The target was a glycosyltransferase from *Streptococcus*, and the sequence used may be only one domain of it. The binder was a nanobody of 126 residues. Every structure and every outcome described here was computed by a structure prediction model; no binding was measured in an assay. Mutants were built one after another from the best design so far, and a mutant's changes were carried forward only when it was predicted to bind better. Residues are numbered sequentially along each chain, not by an antibody scheme.

Target sequence: MKVNILMSTYNGQQFLAEQIRSIQDQSYTDWTLFIRDDGSSDNTKEILKDFEHQDSRIHLIDSDKSDNLGVIKSFHKLVNHHRADYYFFSDQDDVWLPNKLELSLKEAQNYLADLPLMVYM

Starting design: QVQLQESGGGLVQAGGSLRLSCAASERPVSTLIVGWFRQGPGKEREFAAAIDGKDGSTYYADSVKGRFTISRDNDKNTVYLQMNSLKPDDTAVYYCAAFERVPVRGTSALVYRSYWGQGTQVTVSS

In the starting model, the binder's long CDR3 lay along a target strand. Backbone hydrogen bonds paired binder Leu110, Tyr112 and Ser114 with target Phe89, Tyr87 and Asp85. Binder Phe99 and Tyr112 filled a greasy patch formed by target Val71, Phe75, Val79, Tyr87 and Phe89, while Val111 sat against target Phe88. Earlier in the loop, Val102, Pro103, Val104 and Arg105 met the target helix containing Ser104, Glu107, Ala108 and Tyr111, with Arg105 forming a salt bridge to Glu107. Arg113 formed another with target Asp85. CDR1 residues Glu26, Arg27 and Pro28 met the target's C-terminal segment around Leu115 to Tyr120, and CDR2 residues Asp52 and Tyr59 touched target Ile72.

The first mutant was D52S + S114E. Carrying both mutations, the binder was predicted to form a much weaker interaction with the target than the best design so far, so neither was kept. Asp52 in CDR2 had rested on target Ile72, and the Ser114 side chain, late in CDR3, had hydrogen-bonded to the backbone of target Ala84 and Asp85. The mutant's interface could not be placed reliably, so its new contacts are unknown. Glutamate is much larger than serine and may not have fitted so close to the target strand.

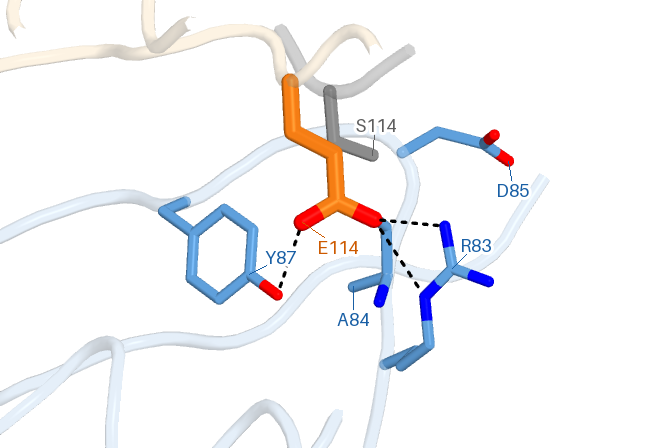
Close-up of S114E, with the old side chain in gray, the new one in orange and target residues Arg83, Ala84, Asp85 and Tyr87 in blue. The close-ups each come from a single predicted structure, whose polar contacts are dashed; the text follows the consensus of the predictions, so the two can differ.

Next came F99Q + Y112K, whose predicted affinity for the target was lower than that of the best design so far; it was set aside. Both positions are in CDR3, and both aromatic rings had lain in the greasy patch, Phe99 against target Phe75, Val79 and Tyr87, and Tyr112 against Val71, Phe75 and Phe89. No dependable pose was obtained. The likely reason is that a polar and a charged side chain replaced aromatic surface in a largely nonpolar pocket.

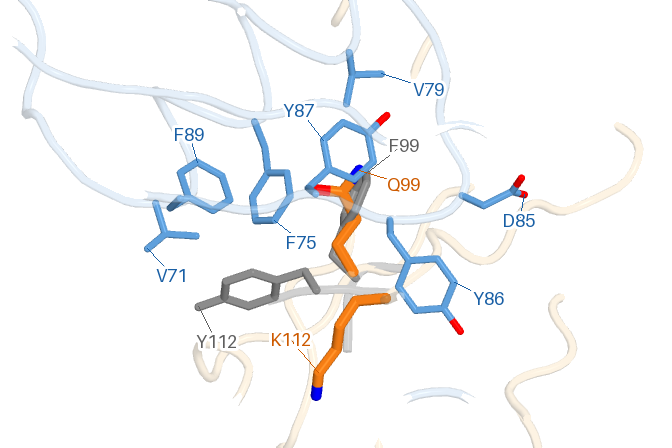
Close-up of F99Q and Y112K, laid onto the earlier design's pose, with target residues Val71, Phe75, Val79, Asp85, Tyr86, Tyr87 and Phe89.

Introducing E26I + R113K into the binder raised its predicted affinity for the target, and this mutant became the best design so far. In CDR1, Glu26 had touched target Leu117; Ile26 lay lightly against Pro116, Leu117 and Met118. In CDR3, Lys113 kept Arg113's contacts with target Tyr86 and Leu112 but lost its salt bridge and hydrogen bond to Asp85. A nonpolar side chain plausibly suits the greasy segment near residue 26 better than a charged one, though the two mutations were not separated.

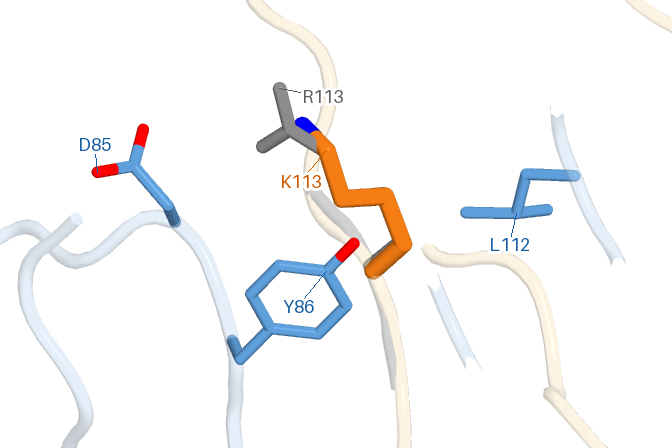
Close-up of R113K, with target residues Asp85, Tyr86 and Leu112.

For the V111S + Y112W mutant, predicted affinity relative to the best design so far fell sharply, and the design was not changed. These neighbours in CDR3 had faced target Phe88 (Val111) and the patch of Val71, Phe75 and Phe89 (Tyr112). The model did not settle on a trustworthy interface. Serine offers less nonpolar surface to Phe88, which may have contributed, but the share due to tryptophan cannot be told from this mutant.

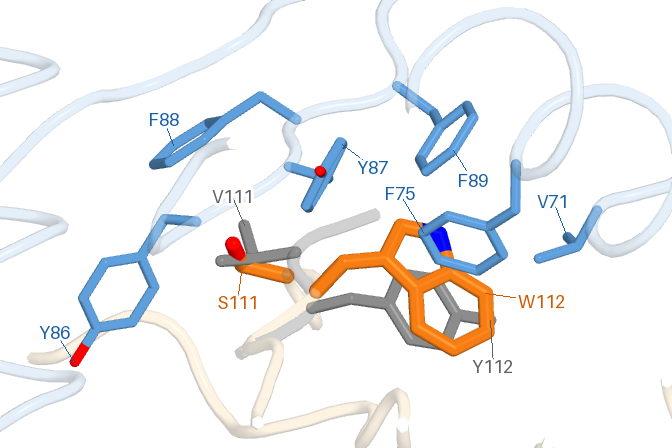
Close-up of V111S and Y112W, laid onto the earlier design's pose, with target residues Val71, Phe75, Tyr86, Tyr87, Phe88 and Phe89.

R27K + Y112W was evaluated next, and this binder was predicted to bind far more weakly than the best design so far. It was dropped. Lys27 in CDR1 made only a slight contact with target Leu115, where Arg27 had rested more firmly. Trp112 retained all of Tyr112's listed contacts, including the backbone pairing with target Tyr87. Elsewhere, the hydrogen bond from binder Ser108 to target Asp94 was lost. These modest changes do not account for so large a predicted drop.

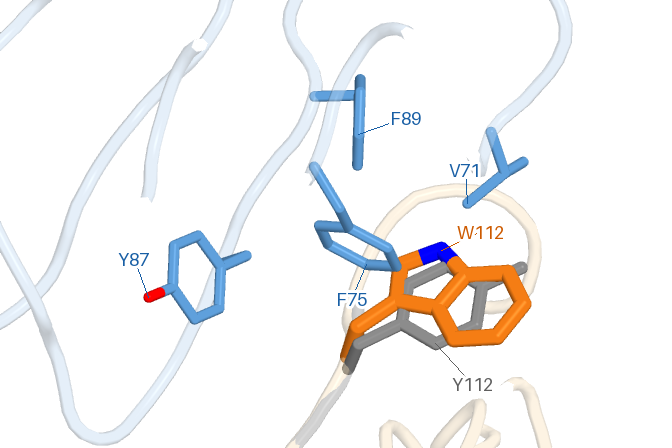
Close-up of Y112W, with target residues Val71, Phe75, Tyr87 and Phe89.

Here is what R105H + Y112A did to the binder: it lowered the predicted affinity, and the mutations were not retained. His105 in CDR3 kept the backbone hydrogen bond to target Glu107 and exchanged the arginine's salt bridge for a side-chain hydrogen bond. Ala112 kept the backbone pairing with Tyr87 but reached only Phe75, losing Val71 and Phe89. The lost aromatic surface at 112 is a probable cause, although the histidine may have contributed.

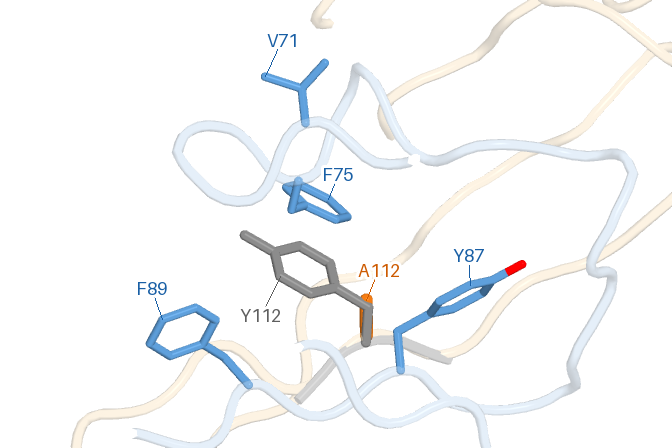
Close-up of Y112A, with target residues Val71, Phe75, Tyr87 and Phe89.

Carrying A50T + S114K, the binder was predicted to interact with the target much more weakly than the best design so far, which therefore stood. Ala50 in CDR2 had touched target Ile72, and Ser114 had bonded to the backbone of Ala84 and Asp85. The new interface could not be modelled with confidence. Lysine at 114 has the opposite charge to the glutamate tried earlier but is similarly long, so bulk is a more consistent explanation than charge.

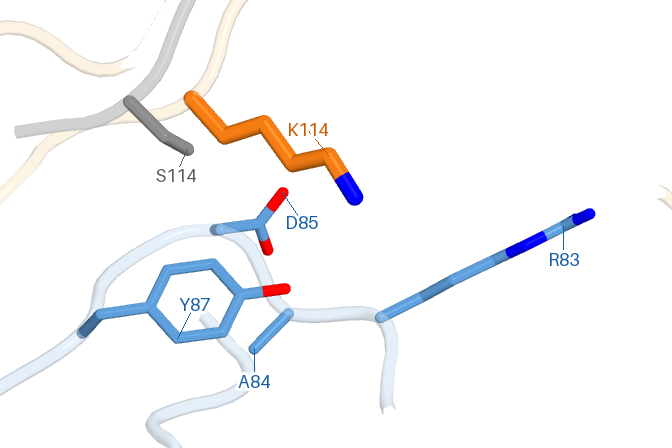
Close-up of S114K, with target residues Arg83, Ala84, Asp85 and Tyr87.

The mutant R27H + F99S had a predicted target affinity far below that of the best design so far, and it was rejected. Arg27 had lain against target Leu115, and Phe99 against Phe75, Val79 and Tyr87. No reliable pose emerged. Serine is small and polar, so it probably could not replace the phenylalanine ring in this greasy pocket; the effect of histidine at 27 remains unresolved.

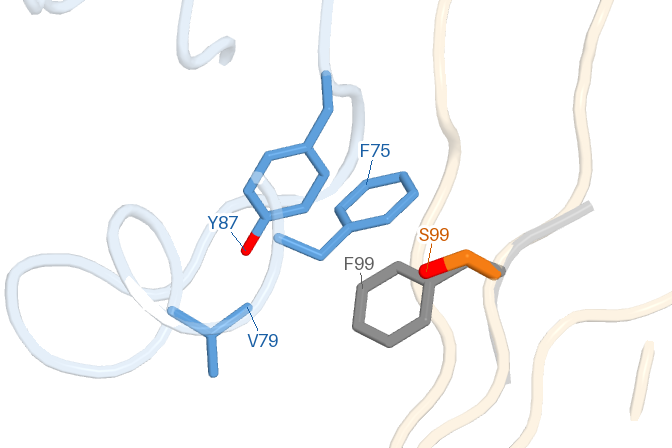
Close-up of F99S, laid onto the earlier design's pose, with target residues Phe75, Val79 and Tyr87.

Introducing I26V + R105G into the binder lowered its predicted affinity for the target, and the earlier residues stayed. Val26 looked well placed, resting on target Leu117 and pairing through its backbone with Met118. Gly105 kept the backbone hydrogen bond to Glu107 but lost the salt bridge. Hydrogen bonds from binder Thr107 to target Lys100 and from Ser108 to Asp94 also disappeared. Glycine's lack of a side chain to engage Glu107 may explain part of the loss.

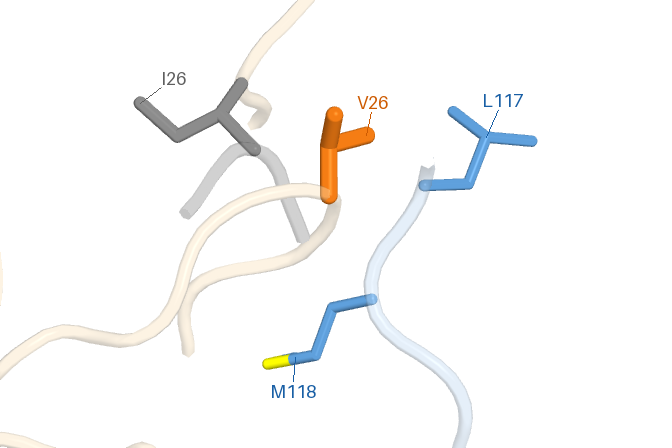
Close-up of I26V, with target residues Leu117 and Met118.

For the V104R + L110Y mutant, affinity relative to the best design so far was predicted to fall steeply, and neither mutation was adopted. In CDR3, Val104 had touched target Ser104, while Leu110 had lain on Phe89 and paired with its backbone. The contacts of the replacements could not be read from an uncertain model. Both new side chains are considerably larger, and crowding is a possible reason.

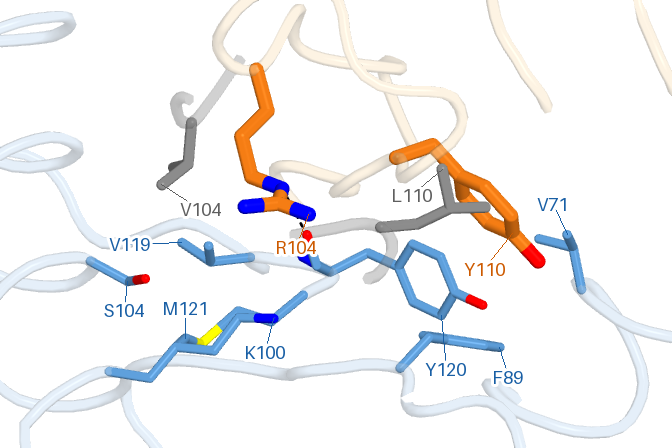
Close-up of V104R and L110Y, with target residues Val71, Phe89, Lys100, Ser104, Val119, Tyr120 and Met121.

F99V + V104I was then evaluated; this binder was predicted to bind far more weakly than the best design so far, which was left as it was. Phe99 had faced target Phe75, Val79 and Tyr87, and Val104 had faced Ser104. Again, the interface was not confidently placed. Valine is nonpolar but smaller than phenylalanine and has no ring, suggesting that greasiness alone may not be enough at 99. The isoleucine's part is unknown.

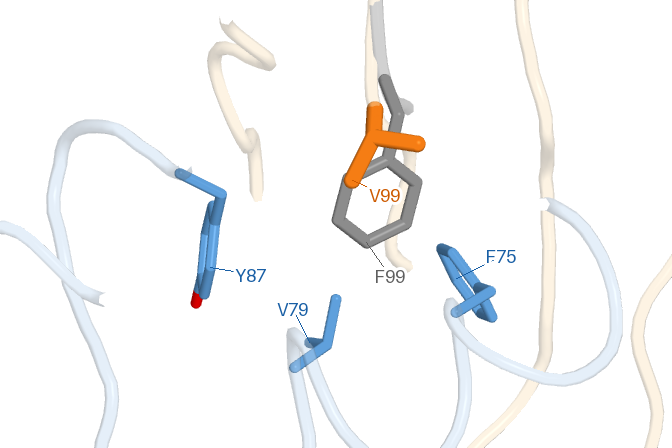
Close-up of F99V, with target residues Phe75, Val79 and Tyr87.

Here is what G106V + S114A did: it raised the predicted affinity, and both mutations were carried forward in a new best design so far. Gly106 in CDR3 had made only a faint contact with target Lys100, whereas Val106 rested on Leu103 and Ser104. Ala114 gave up serine's side-chain hydrogen bonds but kept the backbone pairing with Asp85 and the contact with Tyr87. Val104 also gained contacts with Glu107 and Ala108. The added nonpolar surface at 106 plausibly helped, but the mutations were tested only together.

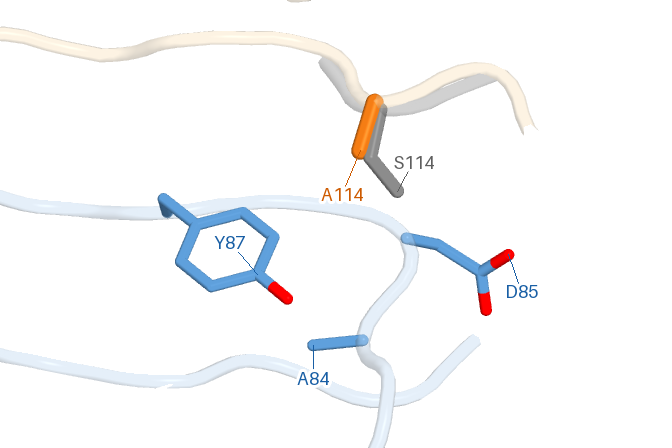
Close-up of S114A, with target residues Ala84, Asp85 and Tyr87.

Carrying S108R + K113F, the binder was predicted to form a weaker interaction with the target than the best design so far, and the mutations were discarded. Arg108 in CDR3 found no lasting partner, where Ser108 had been only lightly in contact with Asp94. Phe113 lay against target Asp85, Tyr86 and Leu112, one more residue than Lys113 had met. Despite that contact, phenylalanine removed a positive charge near acidic Asp85, which may have been unfavorable.

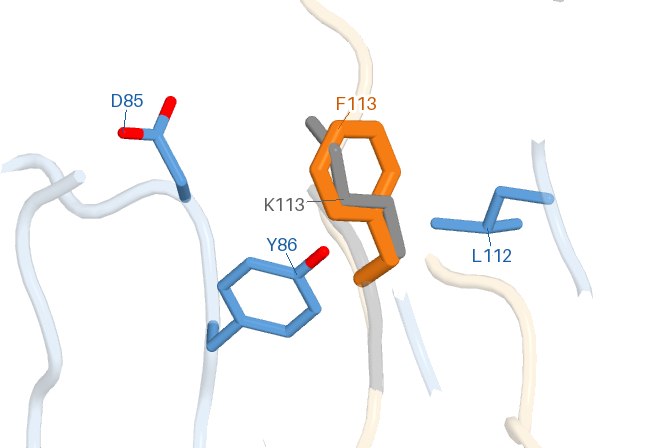
Close-up of K113F, with target residues Asp85, Tyr86 and Leu112.

The mutant I26F + R105Y had a predicted target affinity lower than that of the best design so far, so it went no further. Ile26 had paired through its backbone with target Met118; Phe26 lost that bond and only brushed Pro116, Leu117 and Met118. Tyr105 kept the backbone hydrogen bond to Glu107. The larger ring at 26 may have fitted less well, but tyrosine's contribution was not isolated.

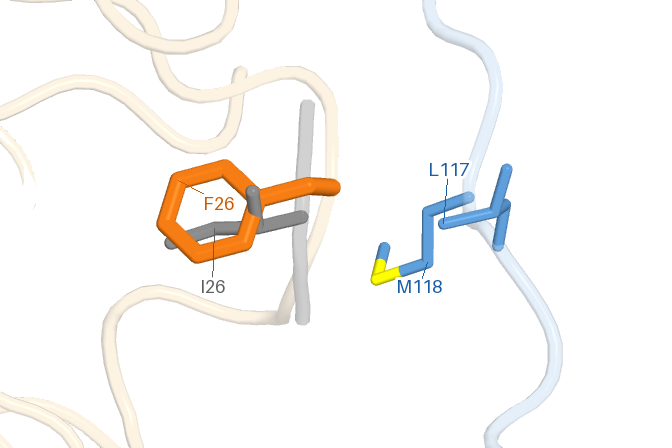
Close-up of I26F, with target residues Leu117 and Met118.

Introducing V104A + V111I into the binder greatly lowered its predicted affinity for the target, and the valines were kept. Ala104 scarcely reached Ser104 and Glu107 and lost Ala108, while Ile111 stayed on Phe88 and also met Ser104. Val106 no longer touched Leu103. Alanine's smaller side chain probably weakened the contact with the helix, yet the contacts do not clearly explain the size of the drop.

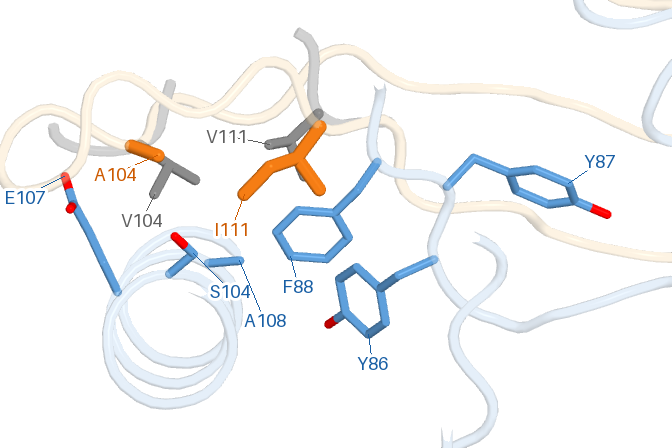
Close-up of V104A and V111I, with target residues Tyr86, Tyr87, Phe88, Ser104, Glu107 and Ala108.

For the F99D + Y115F mutant, affinity relative to the best design so far was predicted to fall by a large margin, and the mutant was abandoned. Phe99 had rested on target Phe75 and Tyr87, and Tyr115, near the end of CDR3, had only grazed Leu112. No dependable arrangement was found. A negative charge in place of an aromatic ring is poorly suited to this greasy pocket and is the likelier problem, though Y115F was not tested alone.

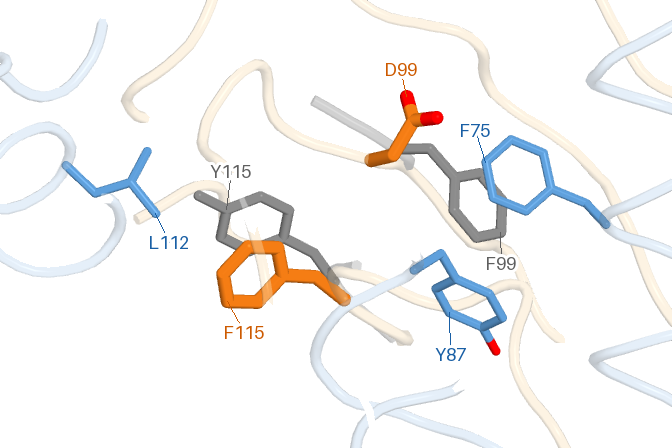
Close-up of F99D and Y115F, laid onto the earlier design's pose, with target residues Phe75, Tyr87 and Leu112.

Y59H + R105N was evaluated last, and this binder was predicted to bind about as strongly as the best design so far, which was retained. His59 in CDR2 stayed against target Ile72, as Tyr59 had. Asn105 kept the backbone hydrogen bond to Glu107 and added one from its side chain. The preserved contacts are consistent with the unchanged prediction.

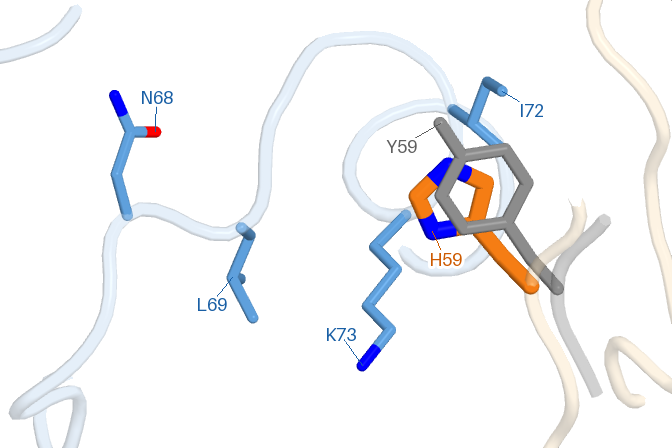
Close-up of Y59H, with target residues Asn68, Leu69, Ile72 and Lys73.

The overall best design therefore carried E26I + R113K + G106V + S114A. It was predicted to bind far better than the starting design, with moderate confidence in the modelled interface.

Final design: QVQLQESGGGLVQAGGSLRLSCAASIRPVSTLIVGWFRQGPGKEREFAAAIDGKDGSTYYADSVKGRFTISRDNDKNTVYLQMNSLKPDDTAVYYCAAFERVPVRVTSALVYKAYWGQGTQVTVSS

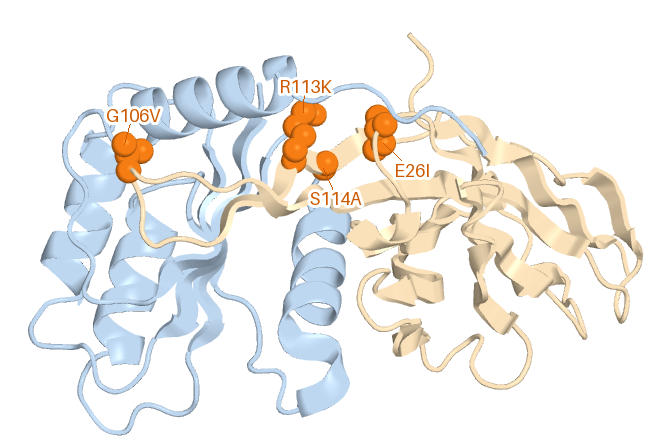
The whole final complex, with the target in pale blue, the binder in pale orange and the side chains that differ from the starting design as orange spheres.

Taken together, the predictions favored a binder whose CDR3 runs along the target strand from Asp85 to Phe89 and fills the greasy patch beside it. Position 99 called most consistently for phenylalanine: glutamine, serine, valine and aspartate all came in losing mutants, though always with a second mutation. Tyrosine was favored at 112, where lysine, alanine and even tryptophan accompanied losses. Valine was the best residue tried at 111, facing Phe88, and at 104, facing the helix. Leucine at 110 was challenged only by tyrosine, in a losing pair.

Near Asp85, the predictions favored a small residue at 114, with alanine present in the best design and long charged side chains best avoided. Lysine at 113 belonged to an improved pair, while phenylalanine there did not. Valine at 106 and isoleucine at 26 supplied nonpolar surface to the helix and the C-terminal segment, but each arrived with a partner, so its own benefit is unproven. Position 105 seemed more tolerant: asparagine was part of a neutral pair, whereas histidine, glycine and tyrosine appeared in weaker ones. Val102 and Pro103 also met the helix, but were never varied. The main things to avoid were polar or shrunken side chains in the aromatic patch and extra bulk at 114.